A phenylalanine near the start of the target chain lends its aromatic ring to a largely hydrophobic helical surface, flanked by a loop with accessible backbone. The target is a DUF2267 domain-containing protein from Staphylococcus, and its partner is a 63-residue minibinder.

Target sequence: MELNEENFNLLIHSVSELAEVLGENQFETKSISLLFLQMNFGENAFEKILTAFSRYVSNKTSEEIQYKDLKTIIDKHIPKDKSITPIVKYQIISGFANNYLPELIPLVEEMKSDIGFMINEKLDN

Starting binder sequence: MTEEEIRQVILTLLKITAEMLEQALARGDEEKTATLRAIGRYLQRAYRQRFGEEGLPPYNFHN

Backbone model:
């Protein structure tokens, strides 16, 4: 297939559709790197957030890990011209939990009940 | 989709990604090269997690 802007964008869309078939959804980010690609957050933001999350959790129990602190890290490193919602911040945390930092899994499970309320608006899609 | 349909979709997207990566490298398009490598690694991981190594072409999506 020829590399041009339209075919490249179609490839990205096709990969996104496949990811949904493979179980990507609003409640579970199975691939954090794919989410960053789809949202165009950039590799610099990815590396900085992963590093900061890793440092943050390294000396903490699951009870000491708080959404407020993770949100602050996300807000610090995501490009400021990107307006991201609490649902997207949850998806970022879920993805890092699944792919890199299982220490975040208890918080992600706790957040799912609150996110279920917020995600009801997605039923319009 | 059946498991075999999923397998064939992943293999088709891997082939397309590899073809575009070759073109991006030839043009010196660093931004698309990085993106196509990330896509290729994602597709390989998705294949391995579901089907193992059998039938996976030996594409190189690493720098």
């Amino acid at each position: 297939m020829e590399l041009n802007e339209e075919n490249f964008n179609l490839l990205i869309h096709s990969v996104s559709e496949l990811a949904e078939v493979l179980g990507e959804n609003q409640f579970e980010t199975k691939s954090i790197s794919l989410l960053f690609l789809q949202m165009n957050f950039g590799e610099n933001a990815f590396e900085k957030i992963l590093t900061a999350f890793s440092r943050y959790v390294s000396n903490k129990t699951s009870e000491e890990i708080q959404y407020k602190d993770l949100k602050t890290i996300i807000d610090k490193h995501i490009p400021k011209d990107k307006s991201i919602t609490p649902i997207v911040k949850y998806q970022i945390i879920s993805g890092f939990a699944n792919n890199y930092l299982p220490e975040l899994i208890p918080l992600v499970e706790e957040m799912k009940s609150d996110i279920g309320f917020m995600i009801n608006e997605k039923l319009d899609n | 989709m059946t498991e075999e349909e999923i397998r064939q979709v992943i293999l088709t997207l891997l082939k397309i990604t590899a073809e575009m990566l070759e073109q991006a490298l030839a043009r010196g398009d660093e931004e698309k090269t990085a993106t196509l490598r990330a896509i290729g690694r994602y597709l390989q991981r998705a294949y391995r997690q579901r089907f193992g190594e059998e039938g996976l072409p030996p594409y190189n999506f690493h720098n």

Every statement about binding here, like every structure, comes from computation rather than measurement.

At the start, the binder's first helix runs from target Leu22 to the loop holding target Met1 and Leu3. Its second helix meets that phenylalanine, Phe8, along with target Leu34 and Leu37. All changes are made in the binder, and each design is compared with the baseline, the best design so far.

What does T17I/R27A/Y42M/Q44M do? The modelled interface deteriorates, so the baseline stays. Binder Ile17 settles against target Leu11, but Ala27 gives up arginine's hydrogen bond to the target Leu3 backbone, and Met42 keeps target Leu34 while losing Val15 and Ser31. Binder position 44 makes no steady contact either way. The losses plausibly outweigh the new packing.

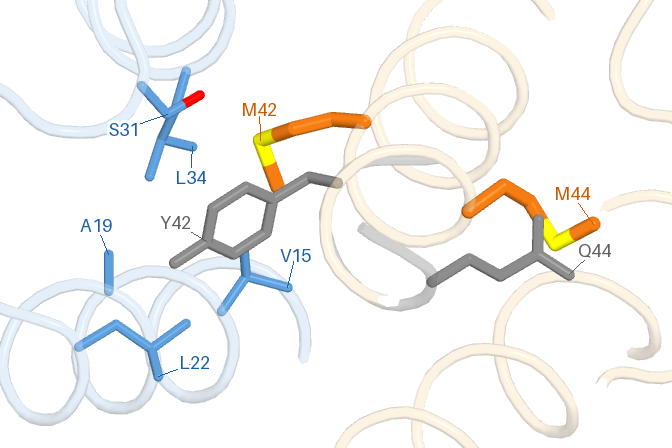
Y42M/Q44M is shown with target Val15, Ser31 and Leu34, with old side chains gray, new ones orange and target residues blue. Here and below, any dashes link polar atoms that lie close in one sampled model; some don't hold up in repeat predictions, and the text doesn't count them.

How does V9I/L13K/I16N/R50K fare? It is predicted to be harmless, but brings no gain and is not kept. Binder Ile9 packs against target Leu18, while Lys13 trades contact with target Val15 for a hydrogen bond to Ser14. Binder Asn16 still meets target Met1, and Lys50 only grazes target Leu22. Gains and losses may cancel.

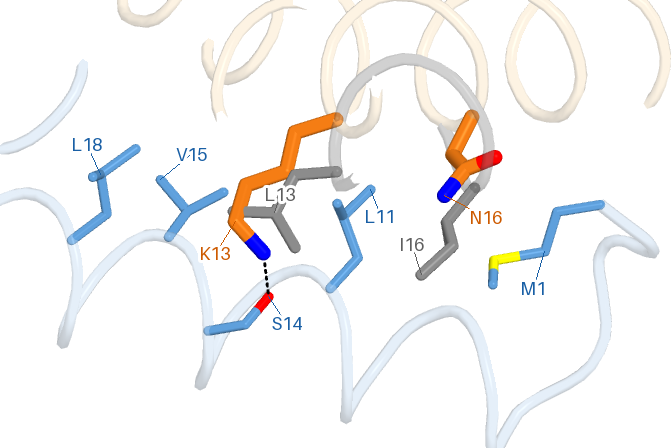
L13K/I16N appears beside target Met1, Ser14, Val15 and Leu18.

And R27M/Y42I/R50Y? The modelled interaction is about as strong as before, and the baseline stands. Binder Met27 loses the bond to target Leu3, Ile42 lies against target Ser33 and Leu34, and Tyr50 keeps target Leu22. In this combination, at least, the Arg27 hydrogen bond seems dispensable.

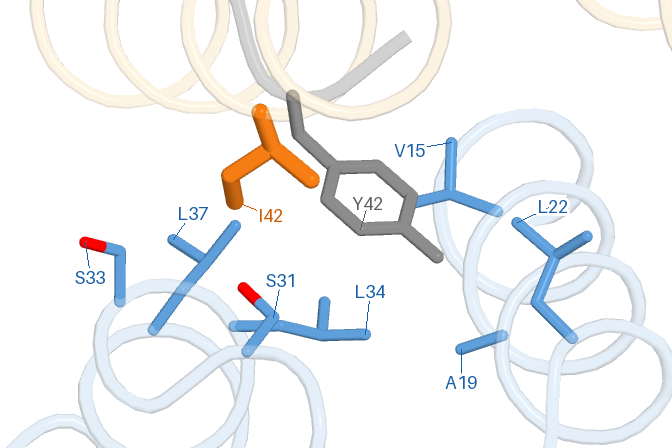
Y42I is drawn with target Val15, Ser31, Ser33 and Leu34.

What about M20F alone? Predicted binding hardly moves, and methionine stays. The binder's new ring adds target Glu2 and Leu11 but loses Phe8, while binder Ile39 lets go of Leu11. The larger side chain appears simply to redistribute the packing.

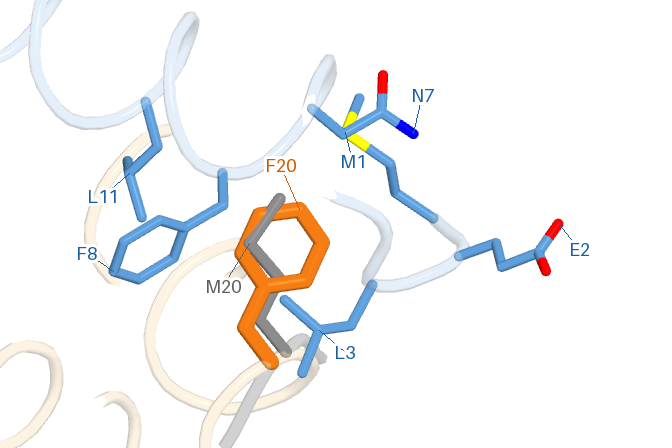
M20F sits among target Met1, Leu3, Phe8 and Leu11.

Where does L13V/G28E/L56I lead? The modelled interface fares much as before, so the baseline remains. The shorter binder Val13 only brushes the target helix that leucine rested on, but binder Val9 and Ile10 pick up target Leu18 and Leu22, respectively, which may compensate. Binder loop positions 28 and 56 have no lasting partner before or after.

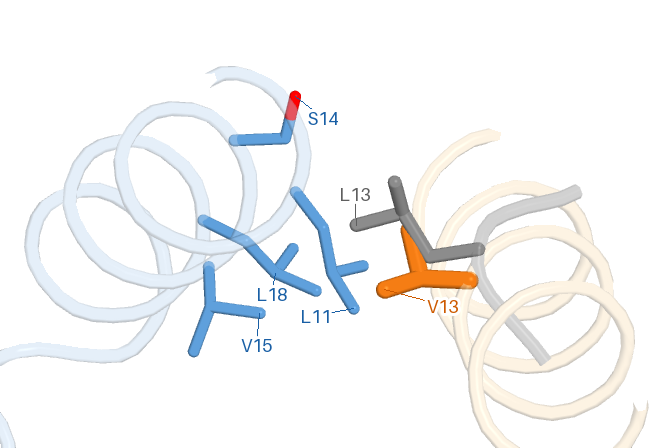
L13V is seen with target Leu11, Ser14, Val15 and Leu18.

What follows from L13F/I39W/Y42L/Q49V? The modelled interface improves, and this becomes the baseline. Binder Phe13 adds target Leu11 to its contacts, and Trp39 spreads across target Phe8, Leu11, Ile12, Val15 and Leu37, a nonpolar surface suited to a broad ring.

The pose also shifts. Binder position 42 leaves target Val15, Ser31 and Leu34 for Phe36, Leu37, Glu43 and Phe46. Binder Val49 reaches target Asn99 and Tyr100, where glutamine had no steady partner, and binder Arg41 forms a salt bridge with target Glu43. The broader footprint probably helps, though no single change can claim the credit.

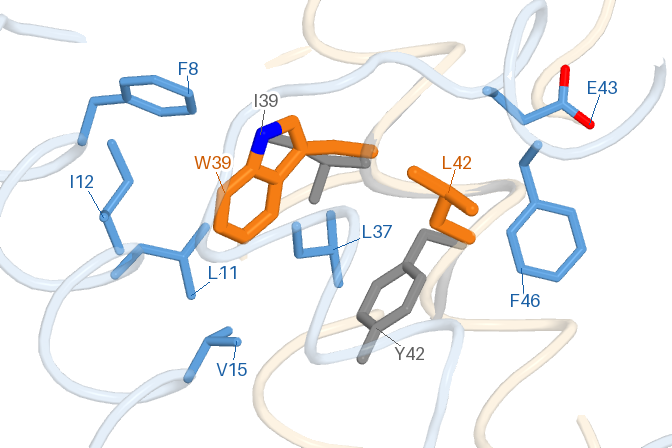
Y42L/I39W is shown with target Phe8, Leu11, Leu37 and Phe46, the old binder laid onto the new pose.

What happens with E19T/L43A/R50A? There is a large predicted loss, and the changes are dropped. In the baseline, binder Glu19 hydrogen-bonds to the target Met1 backbone, Leu43 rests on target Leu37, and Arg50 skims target Leu22. Shorter side chains may fail to reach these partners, but the variant cannot be placed reliably, so its contacts are unknown.

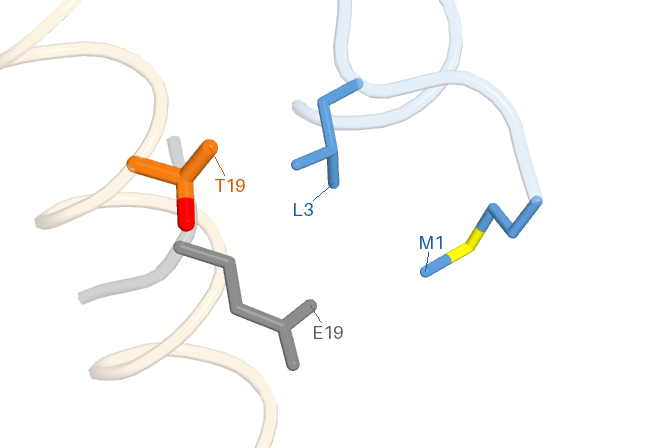
E19T is drawn beside target Met1 and Leu3.

What does R50L do on its own? It is predicted to impair binding, so arginine stays. Binder position 50, on the second helix, swaps a glancing contact with target Leu22 for equally faint ones with Lys30 and Ser31, while binder Lys32 gains target Phe8. These contacts do not explain the loss.

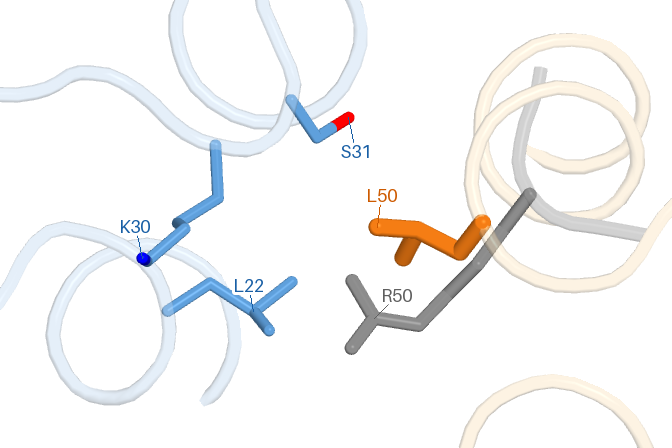
R50L appears with target Leu22, Lys30 and Ser31.

How about V9Y/E19M/Q23W? The modelled interaction gets far weaker, and the baseline holds. Binder Val9 had lain against target Leu18, while Glu19 and Gln23 had hydrogen-bonded to the backbone of the target's opening loop. No dependable pose emerges for the variant. Methionine and tryptophan are poor substitutes for those polar groups, and the added rings may crowd the first helix.

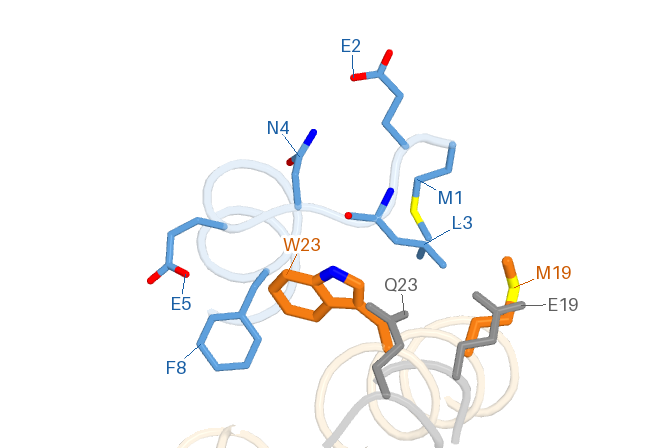
Q23W/E19M is shown near target Met1, Glu2, Leu3 and Phe8.

What comes of M20F/T33I/N60P? It brings a predicted gain, and all three changes enter the baseline. Binder Phe20 adds target Glu2 and Leu11, this time while keeping Phe8 along with Met1, Leu3 and Asn7. Binder positions 33 and 60 stay clear of steady contact. Since M20F alone was neutral earlier, the ring may fit better in the shifted pose, or the other two changes may act through the binder's own fold.

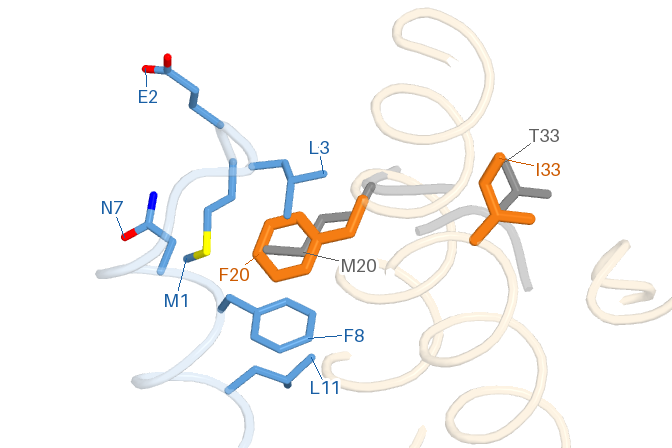
M20F/T33I is drawn with target Met1, Leu3, Asn7, Phe8 and Leu11.

What if L42Y restores the original tyrosine? This is predicted to be very harmful, and leucine is retained. Binder Leu42 nestles among target Phe36, Leu37, Glu43 and Phe46, whereas the tyrosine variant has no trustworthy placement. Tyrosine was accommodated in the starting pose, but its long, hydroxyl-tipped ring probably does not fit the spot that leucine now occupies.

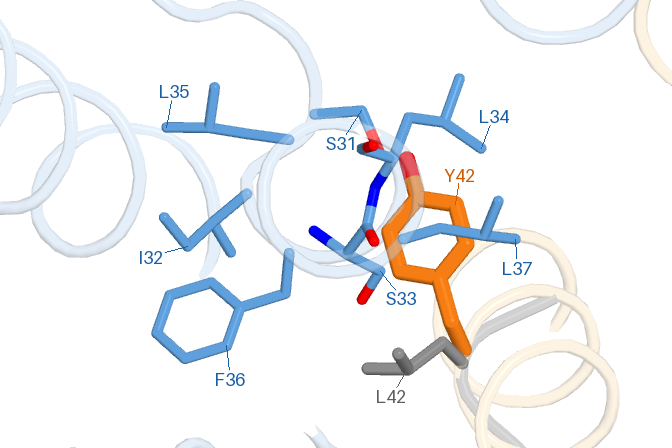
L42Y is laid onto the earlier design's pose, near target Leu34, Phe36 and Leu37.

And if W39I/L42Y/V49Q restores the original residues together? The modelled interface deteriorates sharply, leaving the baseline in place. The pose shifts, and binder Tyr42 returns to target Val15, Ser31 and Leu34, also touching Ala19. Binder Ile39 lacks tryptophan's contacts with target Phe8 and Ile12, and Gln49 releases target Asn99 and Tyr100. This suggests that the three second-helix residues support the newer pose as a group, and that binder Phe13 cannot sustain it without them.

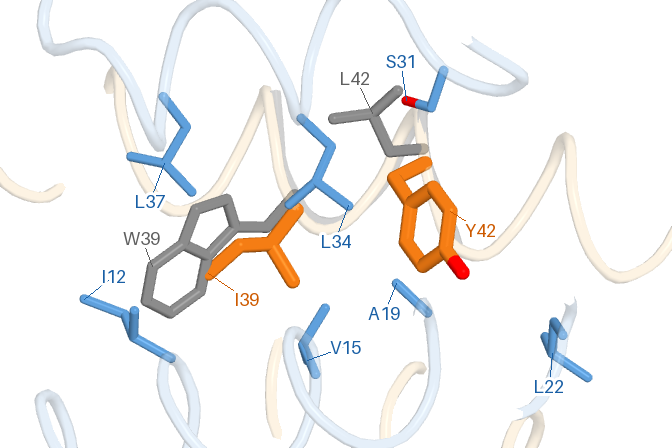
L42Y/W39I appears with target Ile12, Val15, Leu34 and Leu37, the old binder laid onto the new pose.

What is the effect of M1V/F20M/T35Q/R50F? A large loss is predicted, and nothing is kept. Binder Met1 had touched target Val21, and Phe20 had covered the target's opening loop and adjoining helix, while binder Thr35 and Arg50 made only marginal contacts. Removing the ring is a plausible cause, but with four changes and an uncertain pose the blame cannot be assigned.

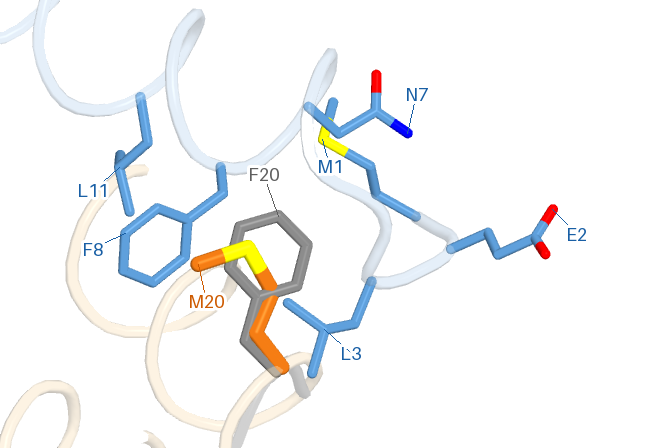
F20M is overlaid on the earlier design's pose, among target Met1, Leu3, Phe8 and Leu11.

How does K32L turn out? The modelled interaction gets stronger, and leucine joins the baseline. Binder position 32, on the second helix, lies against target Leu3 both before and after, so no new partner accounts for the gain. An uncharged, nonpolar side chain is probably a better neighbor for that target leucine than lysine is.

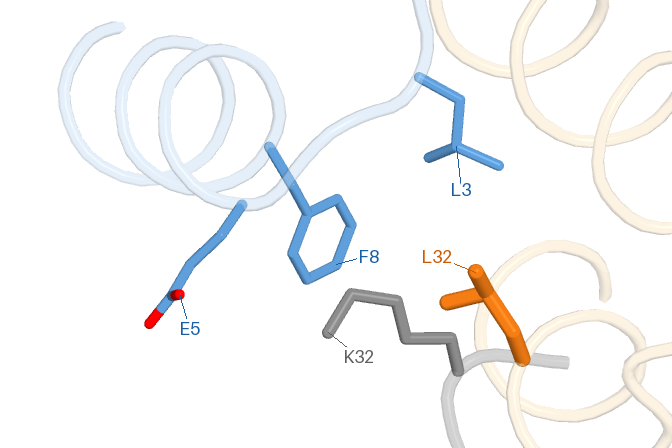
K32L is shown with target Leu3, Glu5 and Phe8.

What about F13Y/Q23Y/W39V/R45V? It is predicted to impair binding severely and is set aside. The model finds no convincing pose, so only the old contacts offer clues. Binder Tyr13 would bring a hydroxyl to a mostly nonpolar patch, and Val39 would cover much less than tryptophan. Also at stake are binder Gln23's bonds to the target backbone and Arg45's links to target Glu47 and Tyr100. Any of these could matter.

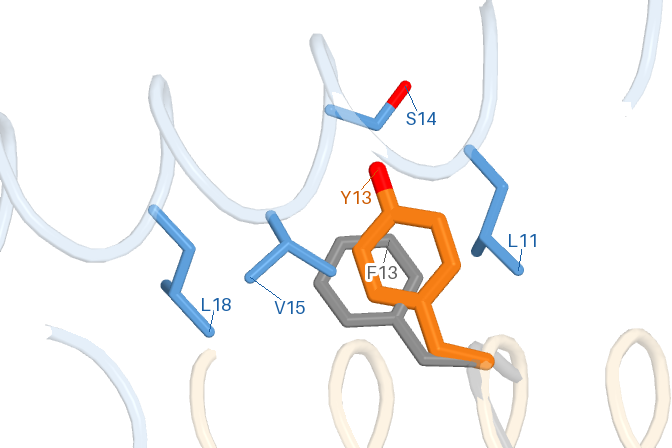
F13Y is placed on the earlier design's pose, beside target Leu11, Ser14, Val15 and Leu18.

Where does Q23E/R27G/T35V take the design? The modelled interface becomes far worse, and the baseline is unchanged. The binder adopts a different pose, with Glu23 forming a salt bridge to target Lys30 in place of glutamine's hydrogen bonds to the Met1 and Leu3 backbone. Binder Gly27 and Val35 have no steady partners. Glutamate lacks glutamine's hydrogen-bond donor and glycine has no side chain, so together they may release the target's opening loop.

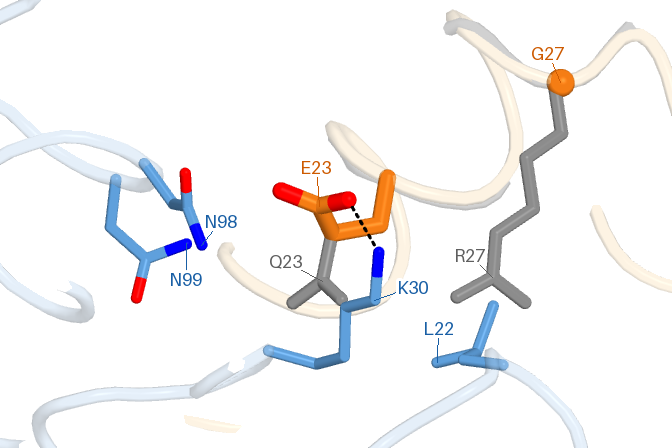
Q23E/R27G is drawn with target Leu22, Lys30, Asn98 and Asn99, the old binder laid onto the new pose.

What does R45Y do by itself? It produces a large predicted loss, so arginine remains. Binder Tyr45 still lies against target Phe46 and hydrogen-bonds to Glu47, but the salt bridge to Glu47 and the hydrogen bond to target Tyr100 are gone. Binder Ile16 also loses target Leu11. A neutral ring seems a poor replacement for a positive charge beside this acidic part of the target.

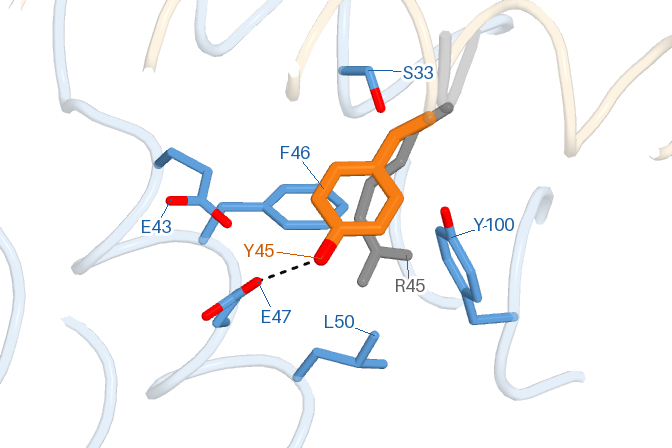
R45Y appears among target Glu43, Phe46, Glu47 and Tyr100.

And V49Y? The modelled interaction gets much weaker, and valine is kept. Binder Tyr49 retains target Asn99 and gains a hydrogen bond to the Asn98 backbone, but leaves Tyr100. Binder Arg45 gains a salt bridge with target Glu43 while losing its own bond to Tyr100, and binder Ile16 loses target Leu11. The bulky ring probably disturbs the fit around target Tyr100 by more than the new polar contacts repay.

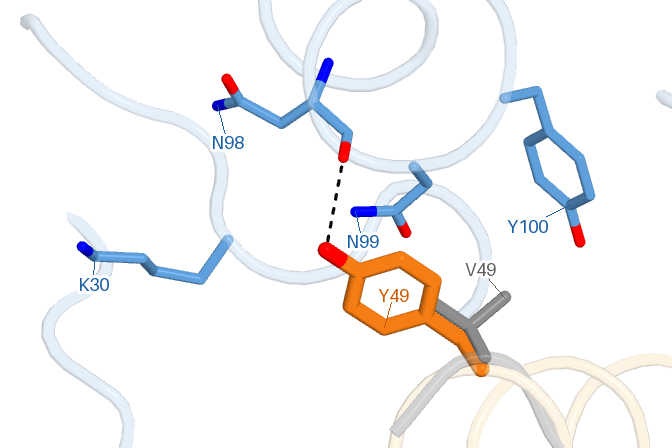
V49Y is shown with target Lys30, Asn98, Asn99 and Tyr100.

The best design overall therefore carries L13F/M20F/K32L/T33I/I39W/Y42L/Q49V/N60P. Its interface is modelled with confidence, and its predicted binding is far better than that of the starting design.

Final binder sequence: MTEEEIRQVILTFLKITAEFLEQALARGDEELIATLRAWGRLLQRAYRVRFGEEGLPPYPFHN

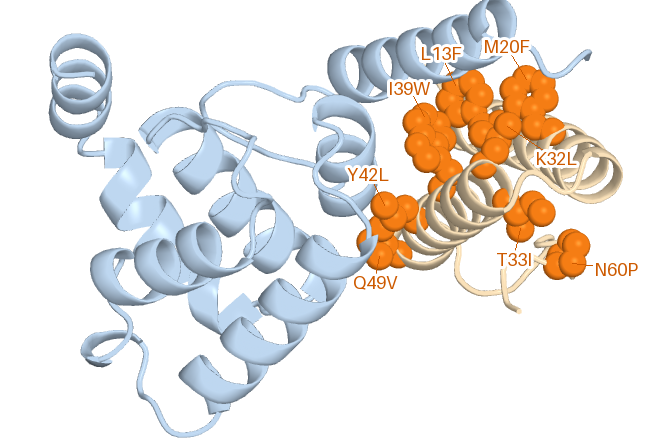
The whole final complex is shown with the target pale blue, the binder pale orange and the side chains that differ from the start as orange spheres.

So what does this target want from a binder? The predictions favor broad nonpolar cover over the target helix bearing Phe8, Leu11, Val15 and Leu18, supplied by binder Phe13, Phe20 and Trp39, although each of those rings was adopted alongside other changes. At the target's opening loop, they favor leucine at binder position 32 and appear to favor polar side chains at 19 and 23 that can hydrogen-bond to backbone.

Further along the binder's second helix, single changes give the clearest guidance. The predictions prefer leucine at 42 against target Leu37 and Phe46, positively charged arginine at 45 beside target Glu47, and compact valine at 49 against target Asn99 and Tyr100. In this pose they argue against tyrosine at any of those three positions, against leucine in place of binder Arg50, and against combinations that strip away the backbone hydrogen bonds of binder Glu19 or Gln23.